# Side-chain swaps in a nanobody against PrtN

The target was the pyocin activator protein PrtN.

Target sequence: MKQPTDLPSTAFMLAMRYQSQHIPLADVIKQYMPHLTYDYAHRRATEQSLPFPVFRSDPNSKKSAYLVRVSDLALWLDSVAEQAARDWKNVNE

Starting nanobody, numbered sequentially rather than by an antibody scheme: QLQLVESGGGLVQAGGSMRLSCAASRNIDFYSVGWHRQAPGKQRELVAKILGDRTYYADSVKGRFTISRDNTKNTVYLQMNSLKVEDTAVYYCAATSVRDLDDYWGQGTQVTVSS

Predicted starting complex, target first:
């Protein structure tokens, strides 16, 4: 089993940055996907077709904001980094 | 272009089991792949999603459904146990590339749970 490092996980760092285990989708787009318009991202959220799950802050209100669990966002960010690392290896080896 | 083909749907009695398959036309290592369902008159909802080794489930299916992946066959499975009439829906396989966010959908497969 791999020993844990002293470096905090992506999920822990995100939770500390946002002081929450849930992040508004608008903030996720602004910080991590700024090339998307919010209207496009919102449409993908209504279809559940983003690479991470989303949910309404009030499931009974169509006006409530979409939220992302920190753990789901962290997994996506780490997967993007893993793909980039594999691409780097393929070019440089 | 990634193509997704669902199979395994059909008619099953309540309490029964069924396994859906989603065959991808190429490697899916860096795709978030999931199953969605749409019952008549309802909005389409996420049922389960897999990225890498991590899985997510809707609360309504936790403990009953299992998503899994066979990387050698580029195939994602949804094992559905303890089926209920309210699980009746068209089930769609969908994939999103993690880097480019390209979005791909299958044509859907009908699952009907009779009492």
């Amino acid at each position: 089993m791999k020993q844990p490092t002293d470096l905090p996980s992506t999920a822990f760092m995100l939770a500390m940055r946002y002081q929450s285990q849930h992040i508004p989708l608008a903030d996720v787009i602004k910080q991590y996907m700024p090339h998307l318009t919010y209207d496009y991202a919102h449409r993908r959220a209504t279809e559940q077709s983003l690479p991470f799950p989303v949910f309404r802050s009030d499931p009974n209100s169509k006006k409530s904001a979409y939220l992302v669990r920190v753990s789901d966002l962290a997994l996506w960010l780490d997967s993007v980094a893993e793909q980039a690392a594999r691409d780097w290896k393929n070019v440089n080896e | 272009q990634l193509q997704l083909v669902e199979s395994g749907g059909g008619l099953v009695q309540a309490g029964g089991s069924m396994r859906l398959s989603c065959a991808a036309s190429r490697n899916i290592d860096f795709y978030s792949v999931g199953w969605h369902r749409q019952a008549p008159g309802k909005q389409r909802e996420l049922v389960a999603k897999i990225l890498g080794d991590r899985t997510y489930y809707a609360d309504s299916v936790k403990g009953r459904f299992t998503i899994s992946r066979d990387n050698t066959k580029n195939t994602v499975y949804l094992q559905m146990n303890s089926l209920k009439v309210e699980d009746t829906a068209v089930y769609y396989c969908a994939a999103t590339s993690v880097r480019d966010l390209d979005d791909y959908w299958g044509q859907g497969t009908q699952v009907t749970v009779s009492s």

Every structure and binding outcome described here came from computation, not from experiment.

## The binder's CDR2 at target P53

The first mutant carried Y56K, which probably impaired binding severely, according to the prediction. In the starting design, Y56 of the binder's CDR2 rested against target P53. With lysine there, the nanobody could not be placed reliably on the target. Aromatic rings stack well against proline, so a flexible, charged chain may have been a poor substitute for that flat surface. The starting design remained the incumbent, the best design so far.

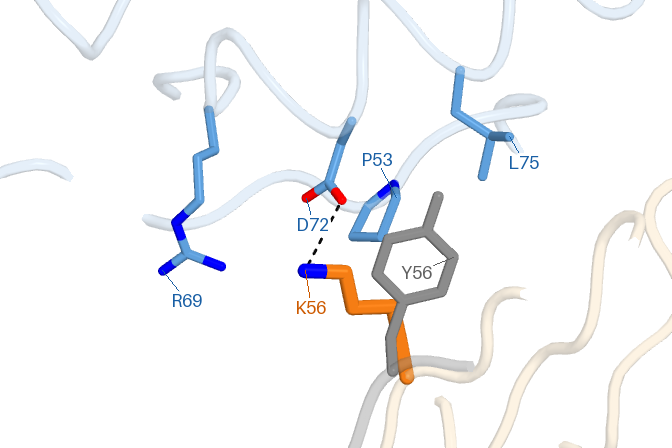
Y56K is shown with the old side chain in gray, the new one in orange, and target P53, R69, D72 and L75 in blue. The close-ups each come from a single predicted structure, whose polar contacts are dashed; only those that persist from model to model count as bonds in the text.

## The CDRs along the target's Q83 helix and P51 loop

The predicted effect of F30S/L101Q was that binding got far weaker. Binder F30, in CDR1, had lain across target E82, Q83 and R86. Binder L101, in CDR3, had touched target M33 and P51 and made a backbone hydrogen bond to R44. Both swaps replaced a hydrophobic side chain with a polar one, and no dependable complex emerged. The loss could not be assigned to either alone.

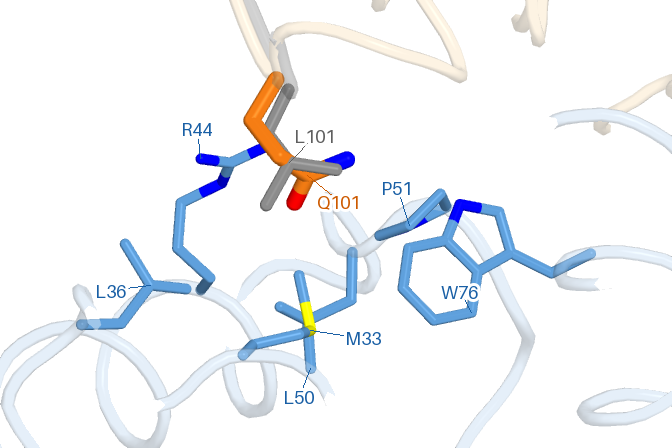
L101Q is shown with target M33, L36, R44, L50, P51 and W76.

When G52F/R99Y was introduced, the prediction was much looser binding. Binder G52, in CDR2, had made no lasting contact, while R99, in CDR3, had leaned on target Q83 and formed a salt bridge with D87. The mutant's position on the target was uncertain. Losing the charge pair or crowding a ring into a glycine site could each have been responsible.

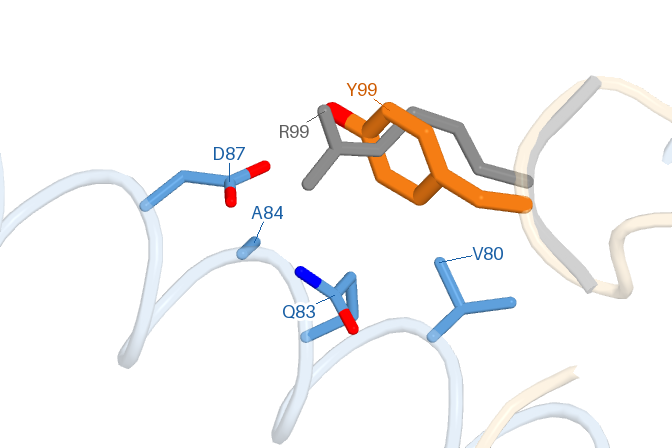
R99Y is shown with target V80, Q83, A84 and D87.

F30G by itself probably impaired binding greatly, as modelled. Glycine removed the entire side chain that had covered target E82, Q83 and R86, and no credible arrangement of the two proteins remained. Those target residues have polar tips, but their carbon stems can form a shelf for a ring. This single swap suggested that binder F30 was an anchor.

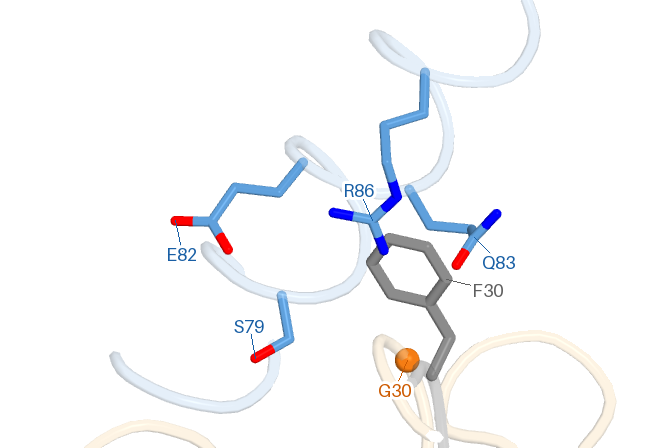
F30G is shown with target S79, E82, Q83 and R86.

The expected effect of F30V/R99L was that binding became far weaker. Valine kept binder position 30 hydrophobic but offered the target helix less surface, and leucine at binder position 99 gave up the salt bridge to target D87. With two changes and no trustworthy structure, their contributions could not be separated.

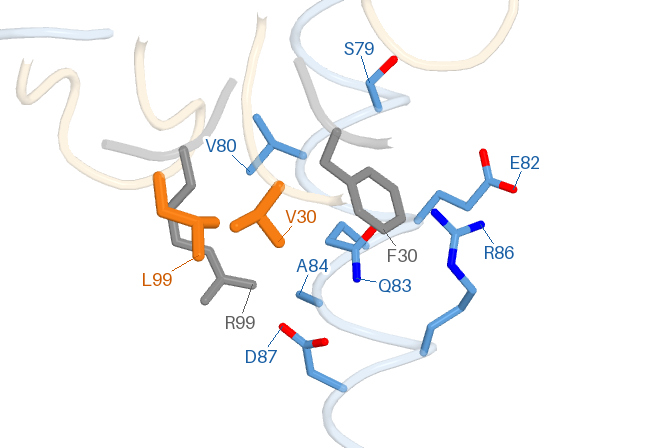
F30V/R99L is shown with target S79, V80, E82, Q83, A84, R86 and D87.

With L101F in place, the model showed looser binding. The binder's new phenylalanine kept leucine's contacts with target M33 and P51 and the backbone hydrogen bond to R44, and it also reached L36, L50 and W76. These contacts did not explain the decline. The larger, stiffer ring may have fitted with some strain, since touching more residues need not mean fitting them better. The starting design was still the incumbent.

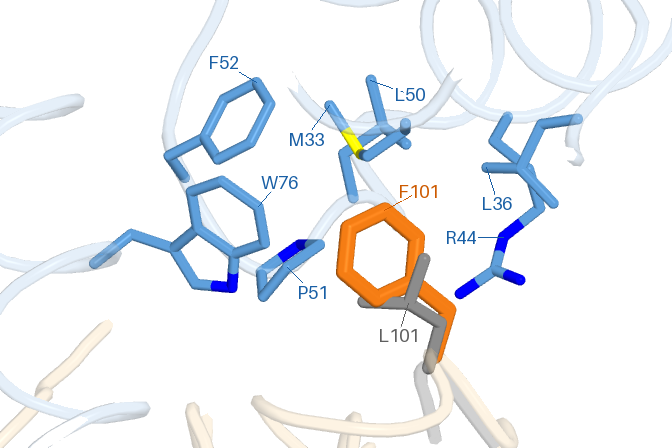
L101F is shown with target M33, L36, R44, L50, P51, F52 and W76.

## CDR2 beside target L75

R54S probably improved binding, by the computed comparison. Arginine at this CDR2 position had only rested against target L75. Serine kept that contact and added a hydrogen bond to target D72. A short hydroxyl side chain may have suited the spot because it could make a directed bond with little flexibility to lose. This mutant became the incumbent, and R54S was carried forward.

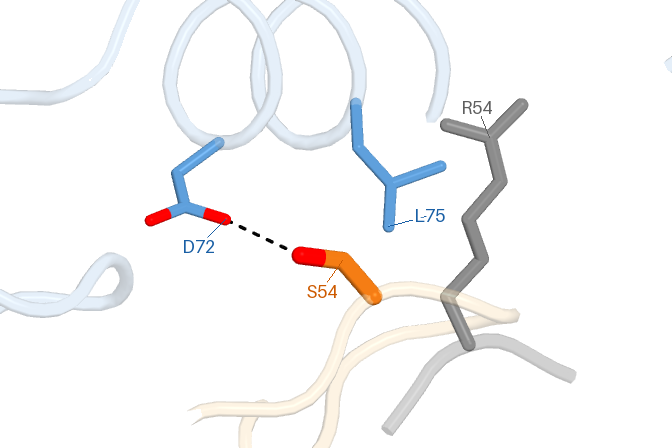
R54S is shown with target D72 and L75.

The modelled effect of L51F was that binding got weaker. In the incumbent, L51 of CDR2 touched target L75, W76 and S79, whereas phenylalanine met only L75 and S79. Elsewhere, binder F30, V98 and L101 gained packing against target S79, P51 and R44, respectively. However, binder S32 lost its hydrogen bond to the backbone of target P51, and binder K49 and S54 lost touch with target P53 and L75. The ring seemed to have shifted the wider interface into a poorer fit, and L51 was retained.

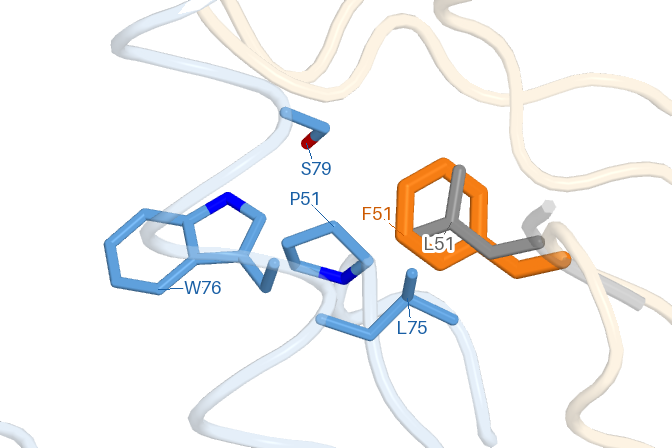
L51F is shown with target P51, L75, W76 and S79.

## CDR3 beside target E47

When D103Y was introduced, the prediction was tighter binding. Binder D103, in CDR3, had held a negative charge close to the likewise negative target E47. Tyrosine instead hydrogen-bonded to E47 and lay against target R44 and S49. Binder K49 also gained contact with target F52, and binder T96 with target L50. Relief of the repulsion and the added packing plausibly both helped. The new incumbent carried R54S/D103Y.

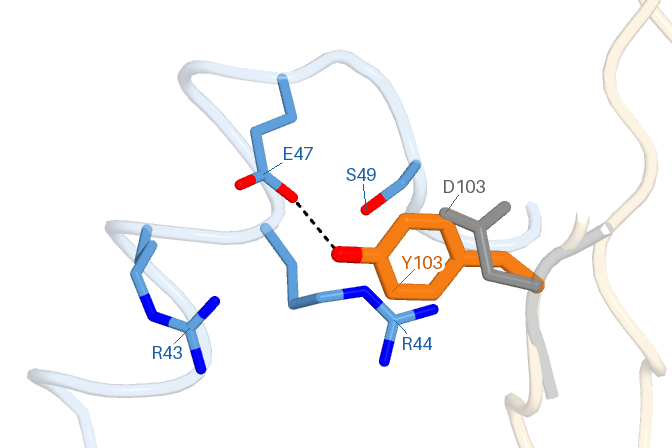
D103Y is shown with target R43, R44, E47 and S49.

## The target helix from L75 to D87

F30I probably impaired binding severely, judging by the calculation. Where binder F30 had spanned target E82, Q83 and R86, isoleucine left the nanobody without a well-defined placement. Isoleucine is strongly hydrophobic, so that property alone was apparently insufficient. Together with F30G, this pointed to a need for the reach and flat face of phenylalanine.

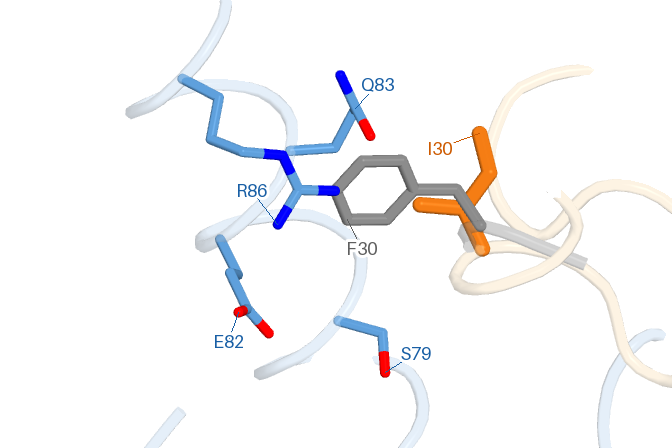
F30I is shown with target S79, E82, Q83 and R86.

The predicted effect of G52K/R99M was that binding got stronger. In CDR2, where glycine had lacked a stable partner, K52 lay along target L75 and formed a salt bridge with E82. In CDR3, M99 gave up the bridge to target D87 but kept contact with Q83 and added A84, a natural neighbour for a nonpolar chain.

There were apparent costs: binder D29 came near the like charge of target E82, binder L51 lost target W76 and S79, and binder S54 drew away from target L75. The gains presumably outweighed these, although neither swap was tested alone. Both were kept, making R54S/D103Y/G52K/R99M the incumbent.

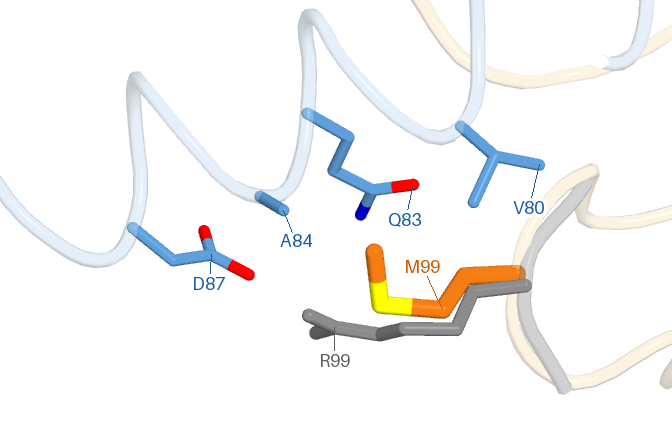
R99M is shown with target V80, Q83, A84 and D87.

With F30G/L51F introduced, the model indicated far looser binding. Binder F30 had still covered target E82, Q83 and R86, and binder L51 had touched target L75. The mutant gave no convincing complex. Each swap had already been unfavorable alone, and the improvements gathered in the incumbent did not rescue the pair.

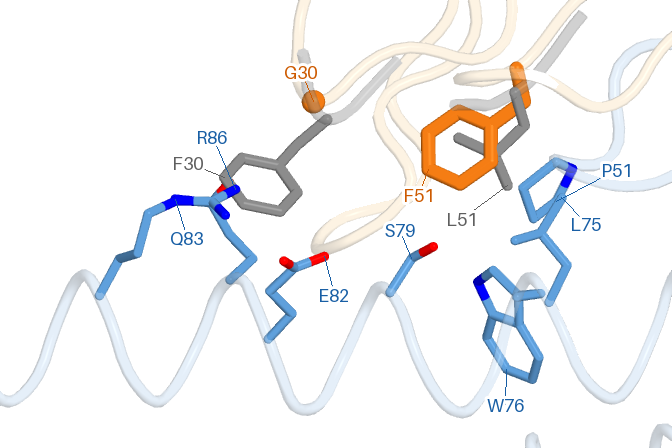
F30G/L51F is shown with target P51, L75, W76, S79, E82, Q83 and R86.

## Across the target helix and its neighbouring loops

M99Y/L101E probably impaired binding greatly, as computed. Binder Y99 traded methionine's contact with target A84 for V80, kept Q83 and hydrogen-bonded to D87. Binder E101 made no persistent contact, losing leucine's hold on target M33 and P51 along with the backbone bond to R44. Placing a charge on that hydrophobic patch looked like the more probable cause, though the paired swaps could not establish it.

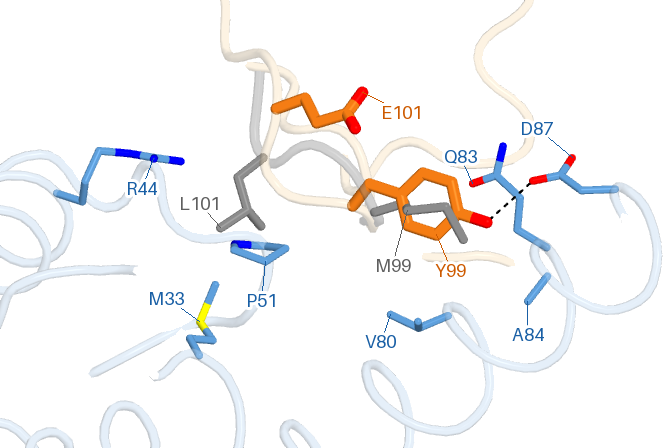
M99Y/L101E is shown with target M33, R44, P51, V80, Q83, A84 and D87.

The expected effect of F30H/S54I was that binding became much weaker. Histidine put a smaller, more polar ring where binder F30 had met target E82, Q83 and R86. Isoleucine added bulk where binder S54 now only grazed target L75. The structure was too uncertain to read new contacts from. The result matched the sensitivity of position 30, but S54I may have contributed.

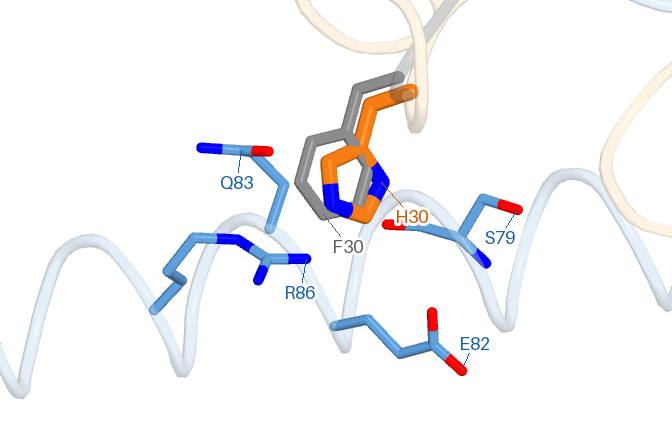
F30H is shown with target S79, E82, Q83 and R86.

When K52R/V98L was introduced, the prediction was far looser binding. Binder R52 kept the salt bridge to target E82 but lost L75. In CDR3, V98 had nestled among target W76, S79 and V80, while leucine retained only the contact and backbone hydrogen bond with W76. Binder D29 no longer sat near target E82, but that relief did not compensate. Both swaps preserved chemical class and both lost packing, which suggested that shape mattered at one or both sites.

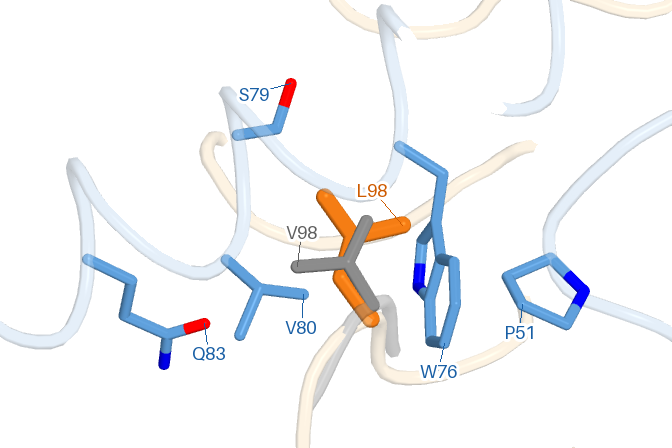
V98L is shown with target P51, W76, S79, V80 and Q83.

S32I/L101I probably impaired binding severely, according to the model. Binder S32, in CDR1, had touched target P51 and hydrogen-bonded to its backbone, and binder L101 had met the same proline as well as M33. No reliable binding geometry was found. One isoleucine replaced a small hydroxyl group with bulk, the other moved a branch point nearer the backbone, and either might have disturbed the fit around P51. The incumbent stayed.

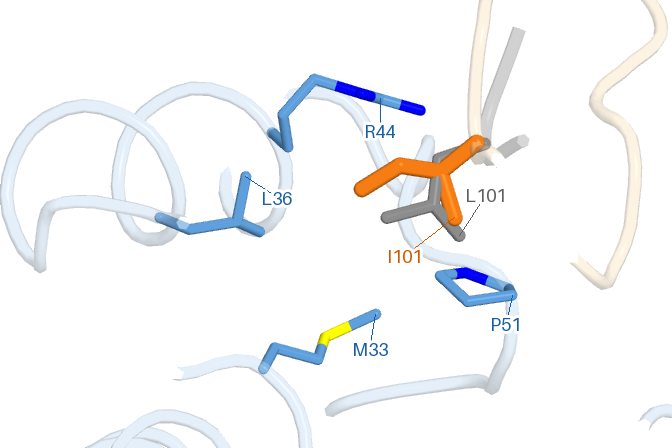
L101I is shown with target M33, L36, R44 and P51.

## The whole interface

The best design carried G52K/R54S/R99M/D103Y. It was predicted to bind far better than the starting nanobody, with a confidently modelled interface.

Final sequence: QLQLVESGGGLVQAGGSMRLSCAASRNIDFYSVGWHRQAPGKQRELVAKILKDSTYYADSVKGRFTISRDNTKNTVYLQMNSLKVEDTAVYYCAATSVMDLDYYWGQGTQVTVSS

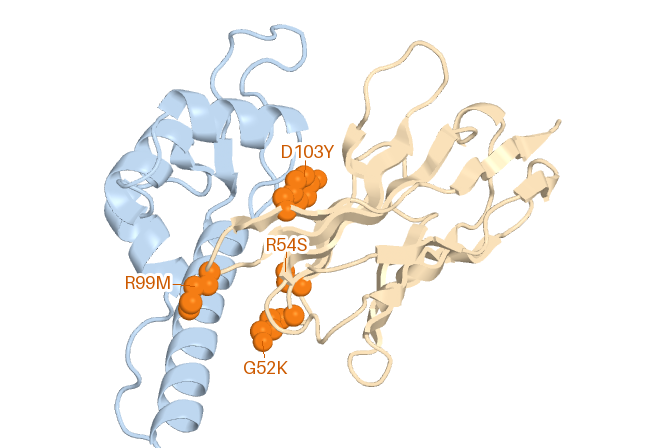
The final complex is shown with the target in pale blue, the binder in pale orange, and the side chains of G52K/R54S/R99M/D103Y as orange spheres.

The predictions favored a binder built on closely fitted hydrophobic side chains: F30 across target E82, Q83 and R86, Y56 on target P53, L51 on target L75, V98 among target W76, S79 and V80, and L101 against target M33 and P51. Single swaps supported all of these except V98. Binder S32, K49 and T96 added hydrogen bonds to the backbone of the target's Q48 to P51 loop.

Around that core, the predictions favored a small serine at binder position 54 and a neutral tyrosine at 103. Their new hydrogen bonds were absent from the final model, where Y103 touched only target S49, so shedding arginine's bulk and aspartate's charge may have been the lasting benefit. Lysine at binder position 52, facing target E82, and methionine at 99, over target Q83 and A84, were favored as a pair.

The predictions argued against replacing binder F30, putting lysine at 56, enlarging L51 or L101 to phenylalanine, or leaving an acid beside target E47. Less directly, they also disfavored polar or charged side chains at binder position 101.